Side-chain chemistry of a minibinder for a DUF3291 protein

The target, a DUF3291 domain-containing protein from Flavobacteriaceae, presents a helical surface on which aromatic and aliphatic side chains lie among lysines and glutamates. A binder has to cover the nonpolar groups while leaving the neighbouring charges either water or a partner.

Target sequence: MHLAQLNIAEAIETMEHPMMSSFMENVDRINELAEKSPGFVWRLSNEEESNTPVFNSTIIAVNLSIWKDRESLFQFVYASNHVEILKRKSEWFKKTPKLHMVLWYIEEGHIPSIKEASERLLYLQEHGESPFAFSFKSSF

Starting binder, 65 residues: MTLKEYKKELEKLIAKMRAAKDEKEKYDVYLDFVRKHQGFTKEQLRLLMDAFDEVFGPEADESVN

Predicted structure:
């Protein structure tokens, strides 16, 4: 089994706005860090993200990735230089009171769609922590 | 380092983060701890996850990738 992760966040401004330029400068470096991290398997590419409706100034950042296990993902997110992004998140992204990140297990070789990932996030939001949809709070 | 020694270092980390005056300073303290270690064992990561959650809580964990 591999671990899938969806993370969504609402940016304060569009990605083309000058205040987002420091985030955009960091995106390539952070994606490279993820891809070089032990246990990294796959991530959603920018081309696949481009089908988001941009005409209405949609400002949702979507990150979908696959990792060998939860320890590998945690080490990237919370035990690497990625923590600089966590520290600065309020400069770029709105504070949200709802869950915007979900984890779930997949069979090796499976690549989840955004639709599949969104269903897992909604399940976590609606039903709470379970083997079907969880966060780092649970020990699944 | 032994897990007993590591647990003591985590207690010091938690205390330092709680003494910090704002959230950015908590992250600076935390990041300094992470950078001083040249990798973590599986059990060390689990304990680090617990320490992070104790100070920041779930809402802080679940923002941008």
């Amino acid at each position: 089994m591999h671990l899938a992760q969806l993370n969504i966040a609402e940016a304060i401004e569009t990605m083309e706005h000058p205040m987002m330029s420091s985030f955009m400068e960091n995106v390539d470096r952070i994606n490279e860090l993820a891809e070089k991290s032990p246990g990294f398997v796959w991530r959603l590419s920018n081309e696949e993200e481009s089908n988001t409706p941009v005409f209405n100034s949609t400002i949702i950042a979507v990150n979908l990735s696959i990792w060998k296990d939860r320890e590998s993902l945690f080490q990237f997110v919370y035990a690497s230089n990625h923590v600089e992004i966590l520290k600065r998140k309020s400069e770029w992204f709105k504070k949200t009171p709802k869950l915007h990140m979900v984890l779930w297990y997949i069979e090796e070789g499976h690549i989840p769609s955004i639709k599949e990932a969104s269903e897992r996030l909604l399940y976590l939001q609606e039903h709470g922590e379970s083997p079907f949809a969880f966060s780092f709070k649970s020990s699944f | 380092m032994t897990l007993k020694e590591y647990k003591k270092e985590l207690e010091k980390l938690i205390a330092k983060m709680r003494a910090a005056k704002d959230e950015k300073e908590k992250y600076d303290v935390y990041l300094d701890f992470v950078r001083k270690h040249q990798g973590f064992t599986k059990e060390q990561l689990r304990l680090l996850m617990d320490a992070f959650d104790e100070v920041f809580g779930p809402e802080a964990d679940e923002s941008v990738n």

All structures here, and every gain, loss or lack of change, are computed estimates rather than measurements.

At the start, the binder's helix 2 lies along the target from Tyr78 to Glu91. Helix 3 covers target Glu71, Phe74, Gln75 and Tyr78, and the C-terminal tail reaches target Asn7 and His100. Each trial mutates the incumbent, the best binder so far, and is compared with it. Mutations carry forward only when the variant takes its place.

Trial 1. With Tyr27→Leu and Tyr30→Ala in helix 2 and Asp61→Met in the tail, predicted affinity falls sharply. In the incumbent, Tyr27 rests against target Leu86 and Lys87, while Tyr30 covers target Tyr78 and Val83 and hydrogen-bonds to the Tyr78 backbone. The variant cannot be placed reliably, so lost aromatic contact is only a plausible cause.

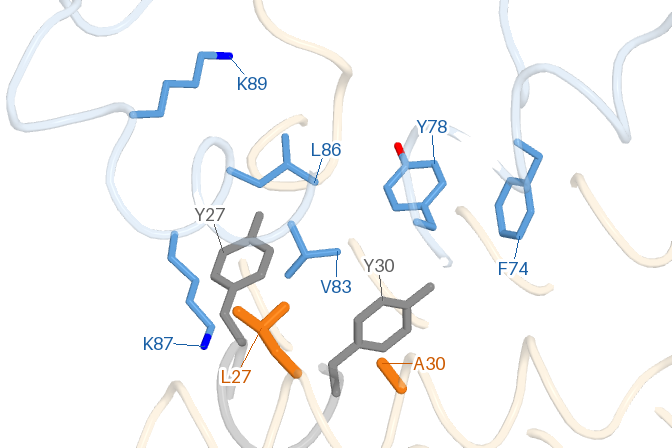
Tyr27→Leu and Tyr30→Ala near target Tyr78, Val83, Leu86 and Lys87, with old side chains gray, new ones orange and target residues blue. In every panel, a dashed line is a polar contact in that particular model; the text follows the consensus of the predictions, so the two can differ.

Trial 2. Tyr30→Phe, Val34→Tyr, Leu48→Ile and Val64→Leu are predicted to diminish binding greatly. Phenylalanine lacks the hydroxyl that Tyr30 can offer the target backbone, and a tyrosine may crowd the spot where Val34 meets target Ala79. Isoleucine reshapes a helix 3 residue lying on target Phe74. No dependable complex emerges to distinguish these possibilities.

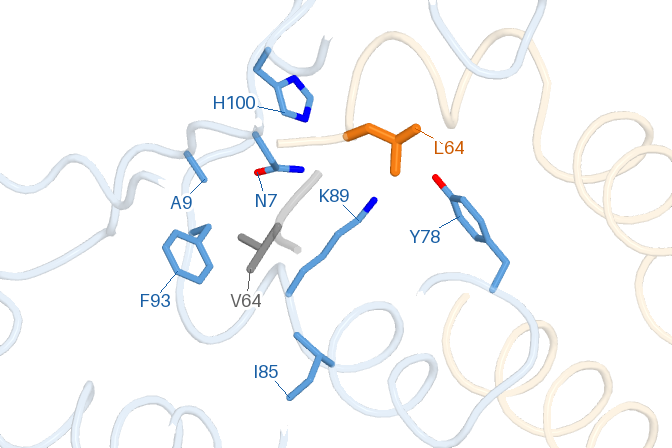
Val64→Leu, laid onto the earlier pose, near target Asn7, Ile85 and Phe93.

Trial 3. Arg35→Gln in helix 2, Phe52→Tyr in helix 3 and Glu62→Tyr in the tail come together, and computed binding goes up. Gln35 keeps the hydrogen bond to target Asn81 but gives up the salt bridge to Glu84. Tyr52 still lies against target Tyr78, residue 62 moves from target His100 to Met101, and binder Lys42 gains a salt bridge to target Asp69. This variant becomes the incumbent.

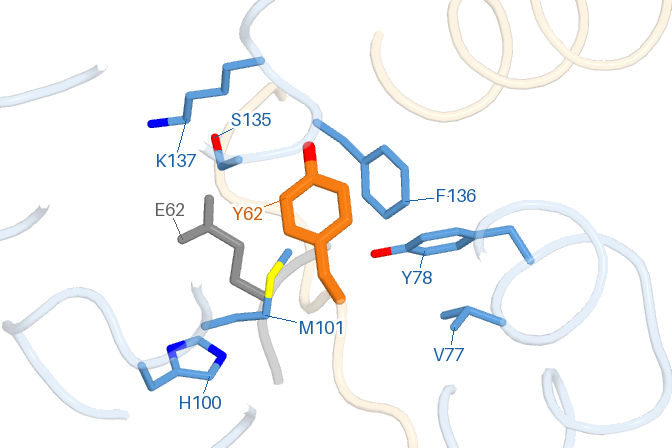
Glu62→Tyr beside target His100, Met101 and Phe136.

Trial 4. Lys24→Asn, Ser63→Tyr and Asn65→Ile leave predicted affinity about the same. Helix 2 loses its salt bridge to target Glu91. In the tail, Tyr63 settles against target His82, Leu86 and Lys89, and Ile65 reaches target Phe23, Val27 and Ile30. The loss and gains may cancel, or each may matter little.

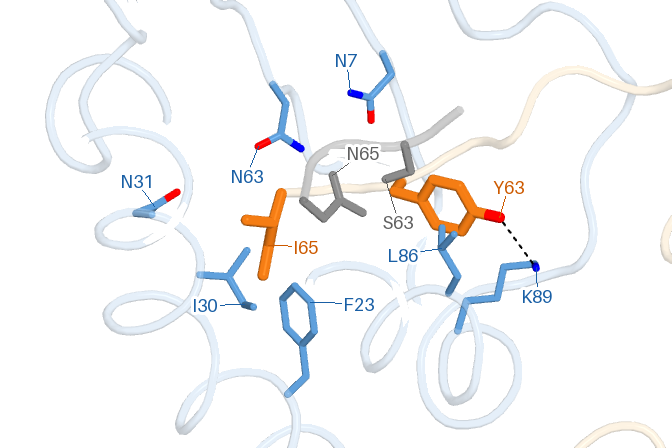
Asn65→Ile and Ser63→Tyr among target Asn7, Phe23, Ile30 and Leu86.

Trial 5. The variant with Phe40→Tyr, Leu45→Tyr, Tyr62→Leu and Asn65→His is expected to be a much weaker binder. Loop residue 40 nearly leaves target Ala79, residue 62 trades target Met101 for Leu99, and the salt bridge to target Asp69 disappears. Tyr45 adds a hydrogen bond to target Gln75, a reminder that a new bond does not guarantee a better interface.

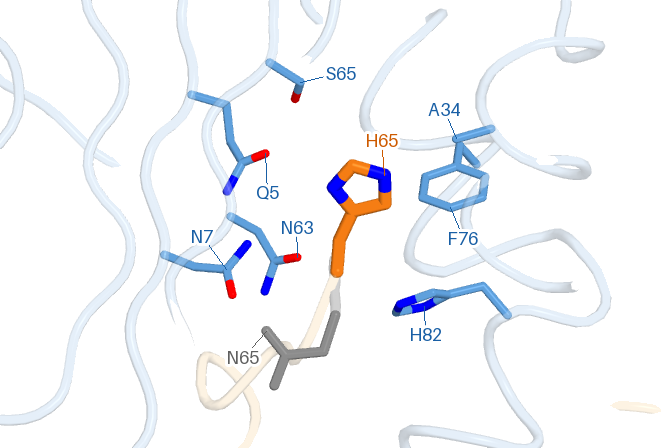
Asn65→His near target Gln5, Asn7 and Asn63.

Trial 6. Tyr27→Gln, Asp28→Tyr, Asp61→Tyr and Tyr62→Val are expected to hurt considerably. The incumbent's Asp28 and Asp61 pair with target Lys87 and Lys89 respectively, and neutral tyrosines cannot replace those salt bridges. The ring lying on target Leu86 and Lys87 also goes. With no trustworthy placement for the variant, the cause remains uncertain.

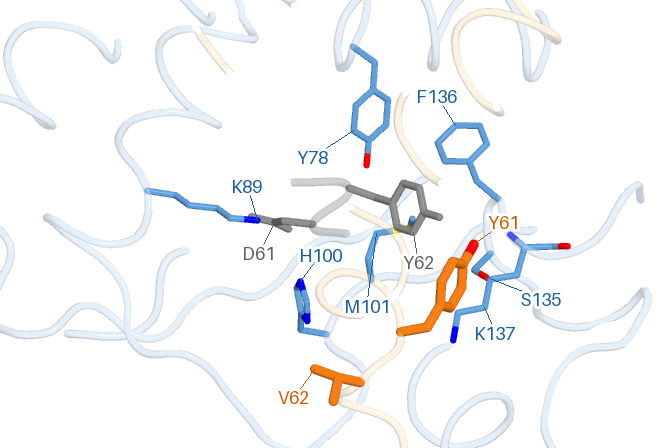
Tyr62→Val and Asp61→Tyr, laid onto the earlier pose, near target Lys89 and Met101.

Trial 7. After Tyr27→Phe, Leu31→Phe, Lys42→Glu and Tyr62→Phe, computed binding goes down steeply. Phe27 leaves target Leu86 and Lys87, which Phe31 now covers, and binder Lys24 parts from target Glu91. In helix 3, Glu42 replaces a salt bridge to target Asp69 with a negative charge close to Glu71, so repulsion probably contributes.

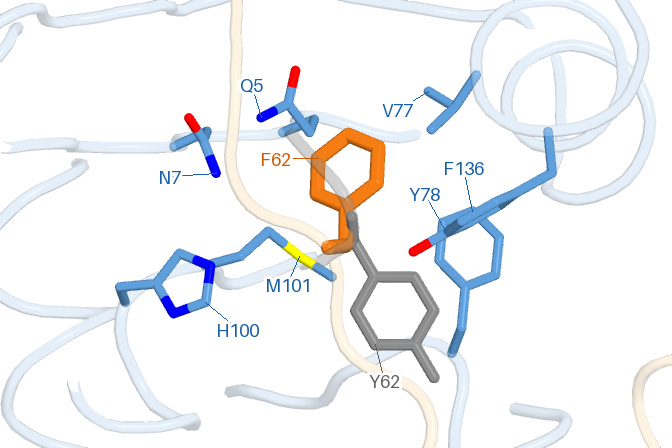
Tyr62→Phe beside target His100, Met101 and Phe136.

Trial 8. Tyr27→Asn, Asp28→Ala and Leu31→Phe, all in helix 2, make predicted affinity fall a long way. The first two remove the ring and the charge that engage target Lys87, and the third enlarges the residue over target Val83 and Glu84. A lysine offers both a hydrocarbon stem and a charged tip, and neglecting both may be costly, although the variant's bound geometry is unresolved.

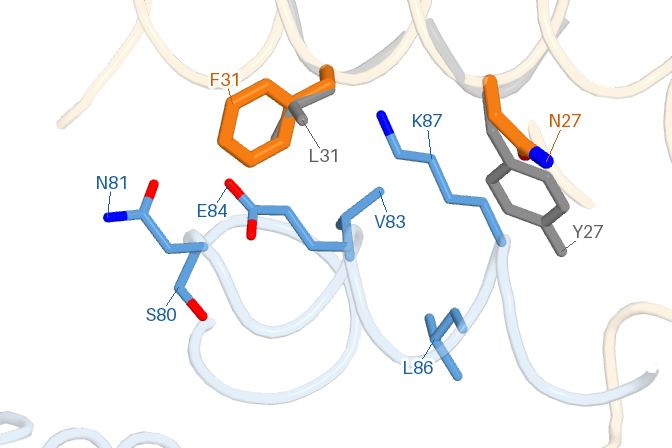
Leu31→Phe and Tyr27→Asn near target Val83, Glu84, Leu86 and Lys87.

Trial 9. Gln35→Arg and Tyr62→Glu restore two starting residues, and computed binding holds roughly steady. Arg35 regains its salt bridge to target Glu84, and the Glu62 backbone bonds to target Lys89. The incumbent stays, but this variant differs from the start only by Tyr52, which points to that residue as the source of the gain in trial 3. Its contacts do not show why the added hydroxyl would help.

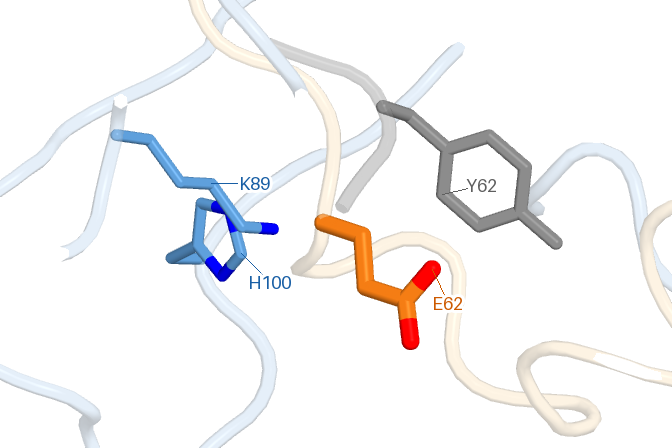
Tyr62→Glu near target Lys89 and His100, with the old binder laid onto the new pose.

Trial 10. Two loop mutations, Phe40→Pro and Asp61→Ala, are predicted to boost binding. Pro40 keeps contact with target Ala79 and adds a backbone hydrogen bond to Gln75. Ala61 exchanges a salt bridge to target Lys89 for contact with Tyr78. The binder shifts, so that its Met49 also meets target Tyr78 and its Asp53 hydrogen-bonds to it, while Tyr30 keeps only its backbone bond there. Proline may stiffen the turn and alanine may suit an aromatic neighbour, but neither is tested alone. Both enter the new incumbent.

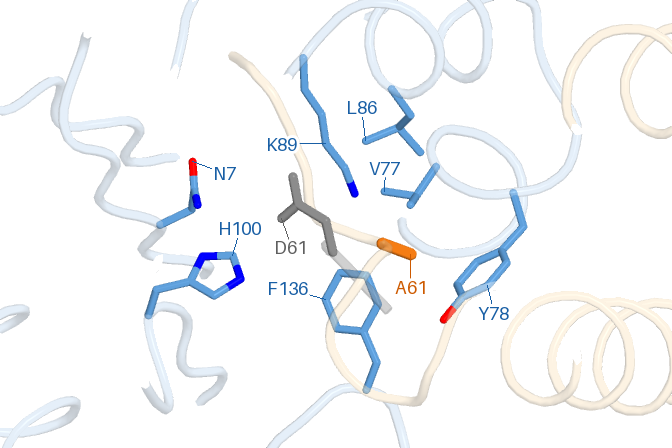
Asp61→Ala near target Tyr78, Leu86 and Lys89.

Trial 11. Leu31→Phe, Asp53→Thr and Glu59→Gln are expected to give a far weaker binder. Thr53 loses the hydrogen bond to target Tyr78, and binder Pro40 comes away from target Gln75 and Ala79. Phe31 still covers target Val83 and Glu84, so the visible losses lie in helix 3 and the preceding loop.

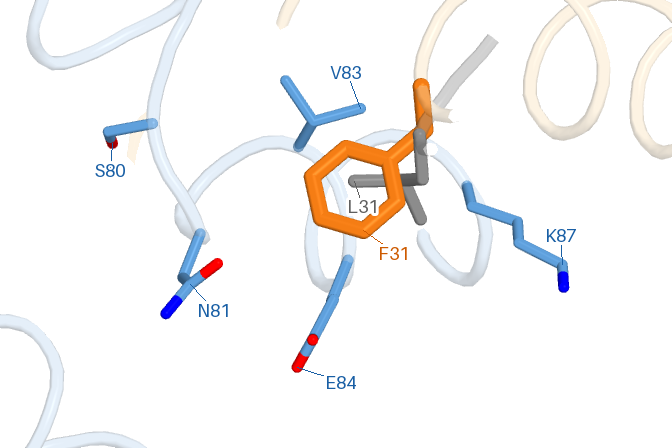
Leu31→Phe beside target Asn81, Val83 and Glu84.

Trial 12. Lys24→Ile, Asp28→Ala and Leu45→Lys send computed binding far down. Helix 2 loses its charged partners for target Glu91 and Lys87. Lysine also puts a charge where Leu45 lies against target Glu71, Phe74 and Gln75, and shielding that charge from water could be expensive. These are inferences from the incumbent, since the variant has no convincing docked position.

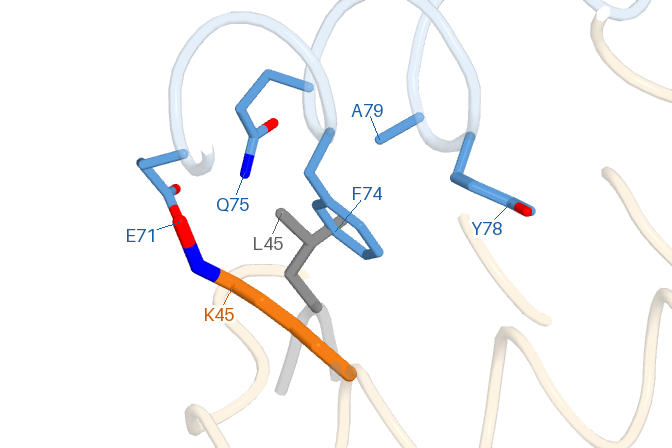
Leu45→Lys near target Glu71, Phe74 and Gln75.

Trial 13. With Lys24→Gln, Leu45→Tyr, Pro58→Glu and Ala61→Val, predicted affinity falls markedly. Glu58 pairs with target Lys89, Val61 moves from target Tyr78 to Asn7, His100 and Met101, and Tyr45 again bonds to target Gln75. However, the binder shifts: its Pro40 leaves Gln75, its Arg46 approaches the like-charged target Arg70, and the bridge to target Glu91 is gone. Poorer overall seating may outweigh the local gains.

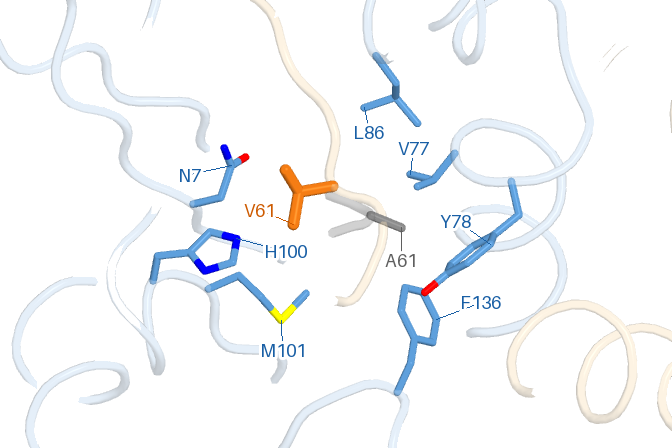
Ala61→Val among target Asn7, Tyr78, His100 and Met101.

Trial 14. Val34→Met, Leu45→Asn, Asp53→Val and Tyr62→Ser are predicted to diminish binding severely. Asparagine brings a polar group to the position facing target Phe74, and valine's side chain cannot hydrogen-bond to target Tyr78. Serine is too small to span target Asn7, Leu86, Lys89 and His100 as the incumbent's Tyr62 does. The complex is too uncertain to apportion the loss.

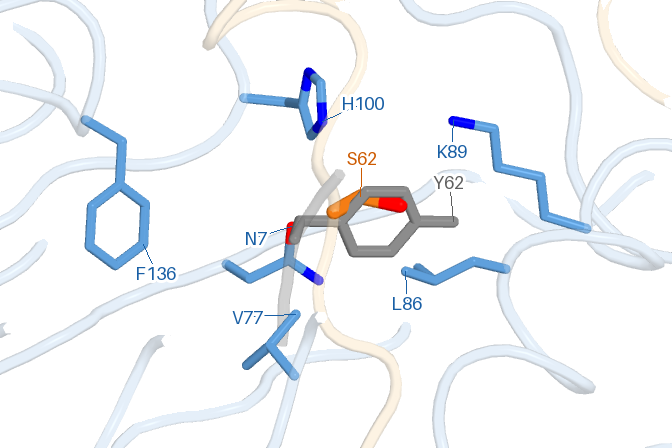
Tyr62→Ser near target Asn7, Leu86, Lys89 and His100.

Trial 15. Val34→Ile, Leu45→Val, Ser63→Tyr and Asn65→Ile are expected to make little difference. Ile34 extends from target Ala79 to Ser80 and Val83, and Val45 retains target Phe74 and Gln75, suggesting that modest aliphatic exchanges fit both sites. Tyr63 spreads over a patch including target Trp67 and Phe76, yet, as in trial 4, more tail contact brings no net gain.

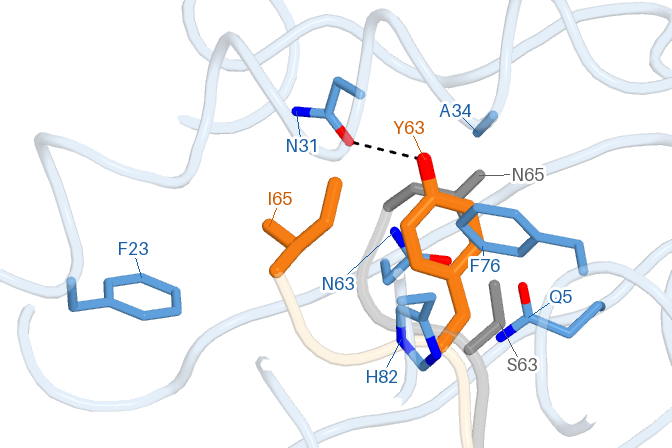
Ser63→Tyr and Asn65→Ile among target Asn31, Ala34, Asn63 and Phe76.

Trial 16. Leu31→Phe, Met49→Leu, Ala61→Trp and Tyr62→Trp are combined, and computed binding goes down substantially. Leu49 preserves the contacts with target Phe74 and Tyr78. Trp61 leaves target Tyr78 for Phe136 and Lys137, Trp62 leaves target Leu86 and Lys89, and binder Asp53 turns from target Tyr78 to Lys137. Adjacent indoles may be too bulky for the incumbent's tail arrangement.

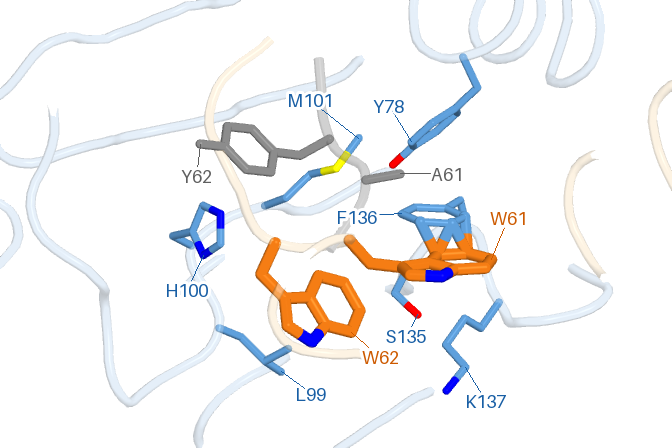
Tyr62→Trp and Ala61→Trp near target His100, Phe136 and Lys137, with the old binder laid onto the new pose.

Trial 17. Leu48→Phe, Asp53→Asn, Ala60→Gly and Tyr62→Asn are expected to hurt badly. Phe48 adds contact with target Phe74 and Tyr78, but the binder moves, Asn53 finds no lasting partner, and Gly60 and Asn62 merely graze the surface. Binder Lys24 also lets go of target Lys87 and Glu91. The losses are too dispersed to assign to one mutation.

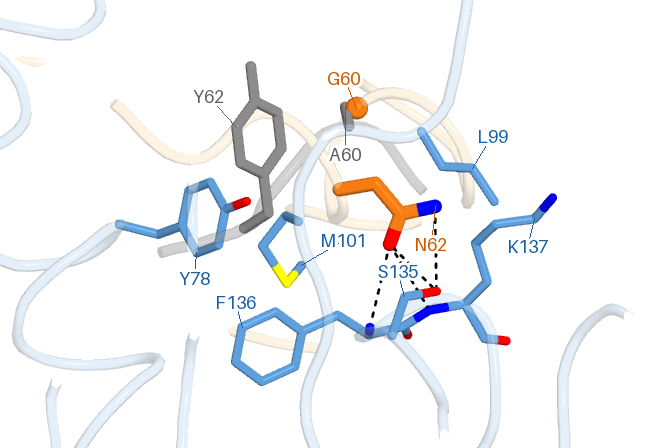
Tyr62→Asn and Ala60→Gly near target Tyr78, Leu99 and Met101, with the old binder laid onto the new pose.

Trial 18. With Tyr30→Trp, Ser63→Gly and Asn65→His, predicted affinity falls heavily. Trp30 reproduces tyrosine's contacts with target Val83 and the Tyr78 backbone. Elsewhere, binder Pro40 and Asp53 lose their hydrogen bonds to target Gln75 and Tyr78. The larger ring might disturb the fit, or glycine might loosen the tail.

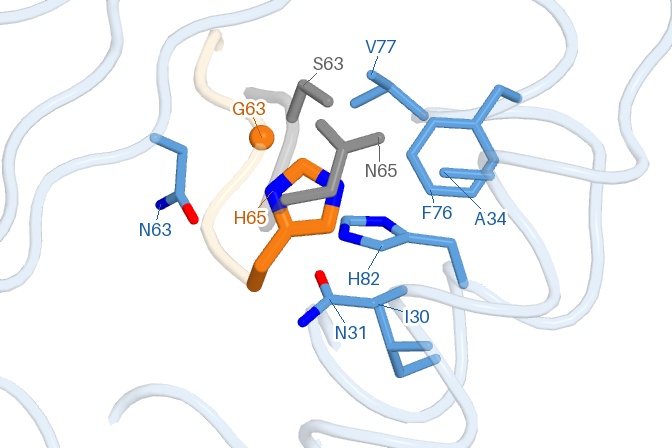
Asn65→His and Ser63→Gly near target Ala34, Asn63 and Phe76.

Trial 19. With Leu31→His, Arg46→Tyr, Tyr62→Glu and Asn65→Ile, predicted affinity rises. His31 keeps leucine's contacts with target Val83 and Glu84 and adds a hydrogen bond to Asn81, which phenylalanine's ring cannot supply. In helix 3, where Arg46 has no stable partner, Tyr46 lies against target Phe74 and hydrogen-bonds to Glu71. Glu62 and Ile65 both touch target Phe136 and bond through their backbones to target Asn7. Combining packing with hydrogen bonding plausibly suits this mixed surface, though no mutation is isolated. All four are kept.

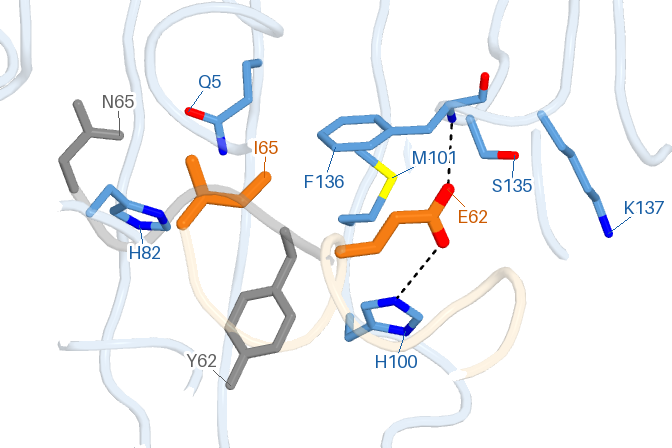
Asn65→Ile and Tyr62→Glu near target Gln5, Met101 and Phe136, with the old binder laid onto the new pose.

The trial 19 variant is the best overall and is expected to be a far stronger binder than the start. It carries His31, Gln35, Pro40, Tyr46, Tyr52, Ala61 and Ile65, with position 62 back at glutamate.

Final binder: MTLKEYKKELEKLIAKMRAAKDEKEKYDVYHDFVQKHQGPTKEQLYLLMDAYDEVFGPEAAESVI

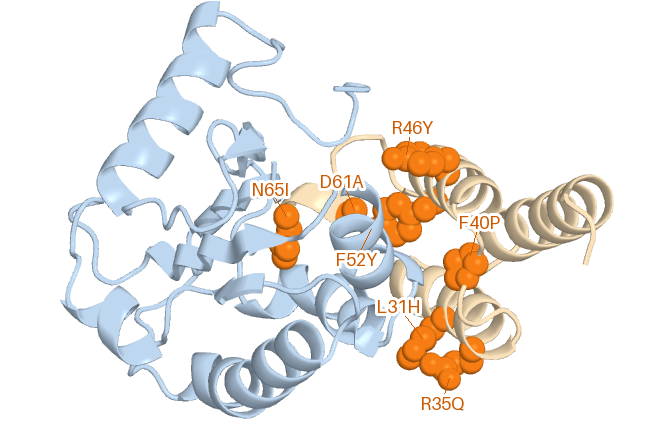
The whole final complex, with the target pale blue, the binder pale orange and side chains that differ from the start as orange spheres.

What the target wants must be inferred mostly from grouped mutations. On helix 2, the predictions favor Tyr27 against target Leu86 and Lys87, an acidic residue 28 paired with that lysine, and Tyr30 bonded to the target Tyr78 backbone. Every variant replacing one of these fares much worse. Position 31 suits leucine or histidine, and position 34 valine or isoleucine. The salt bridges made by binder Lys24 and Arg35 appear more dispensable.

Around target Phe74, Gln75 and Tyr78, the predictions favor a binder with proline at 40, an aliphatic side chain at 45, tyrosines at 46 and 52, and aspartate at 53, together with Lys42 facing target Glu71. The tail does well with a small residue at 61 and tyrosine or glutamate at 62, and accepts some variety beyond. The choices to avoid, each seen only in much poorer combinations, are phenylalanine at 31, a negative charge at 42, polar or aromatic side chains at 45, replacements for Asp53, and paired tryptophans in the tail.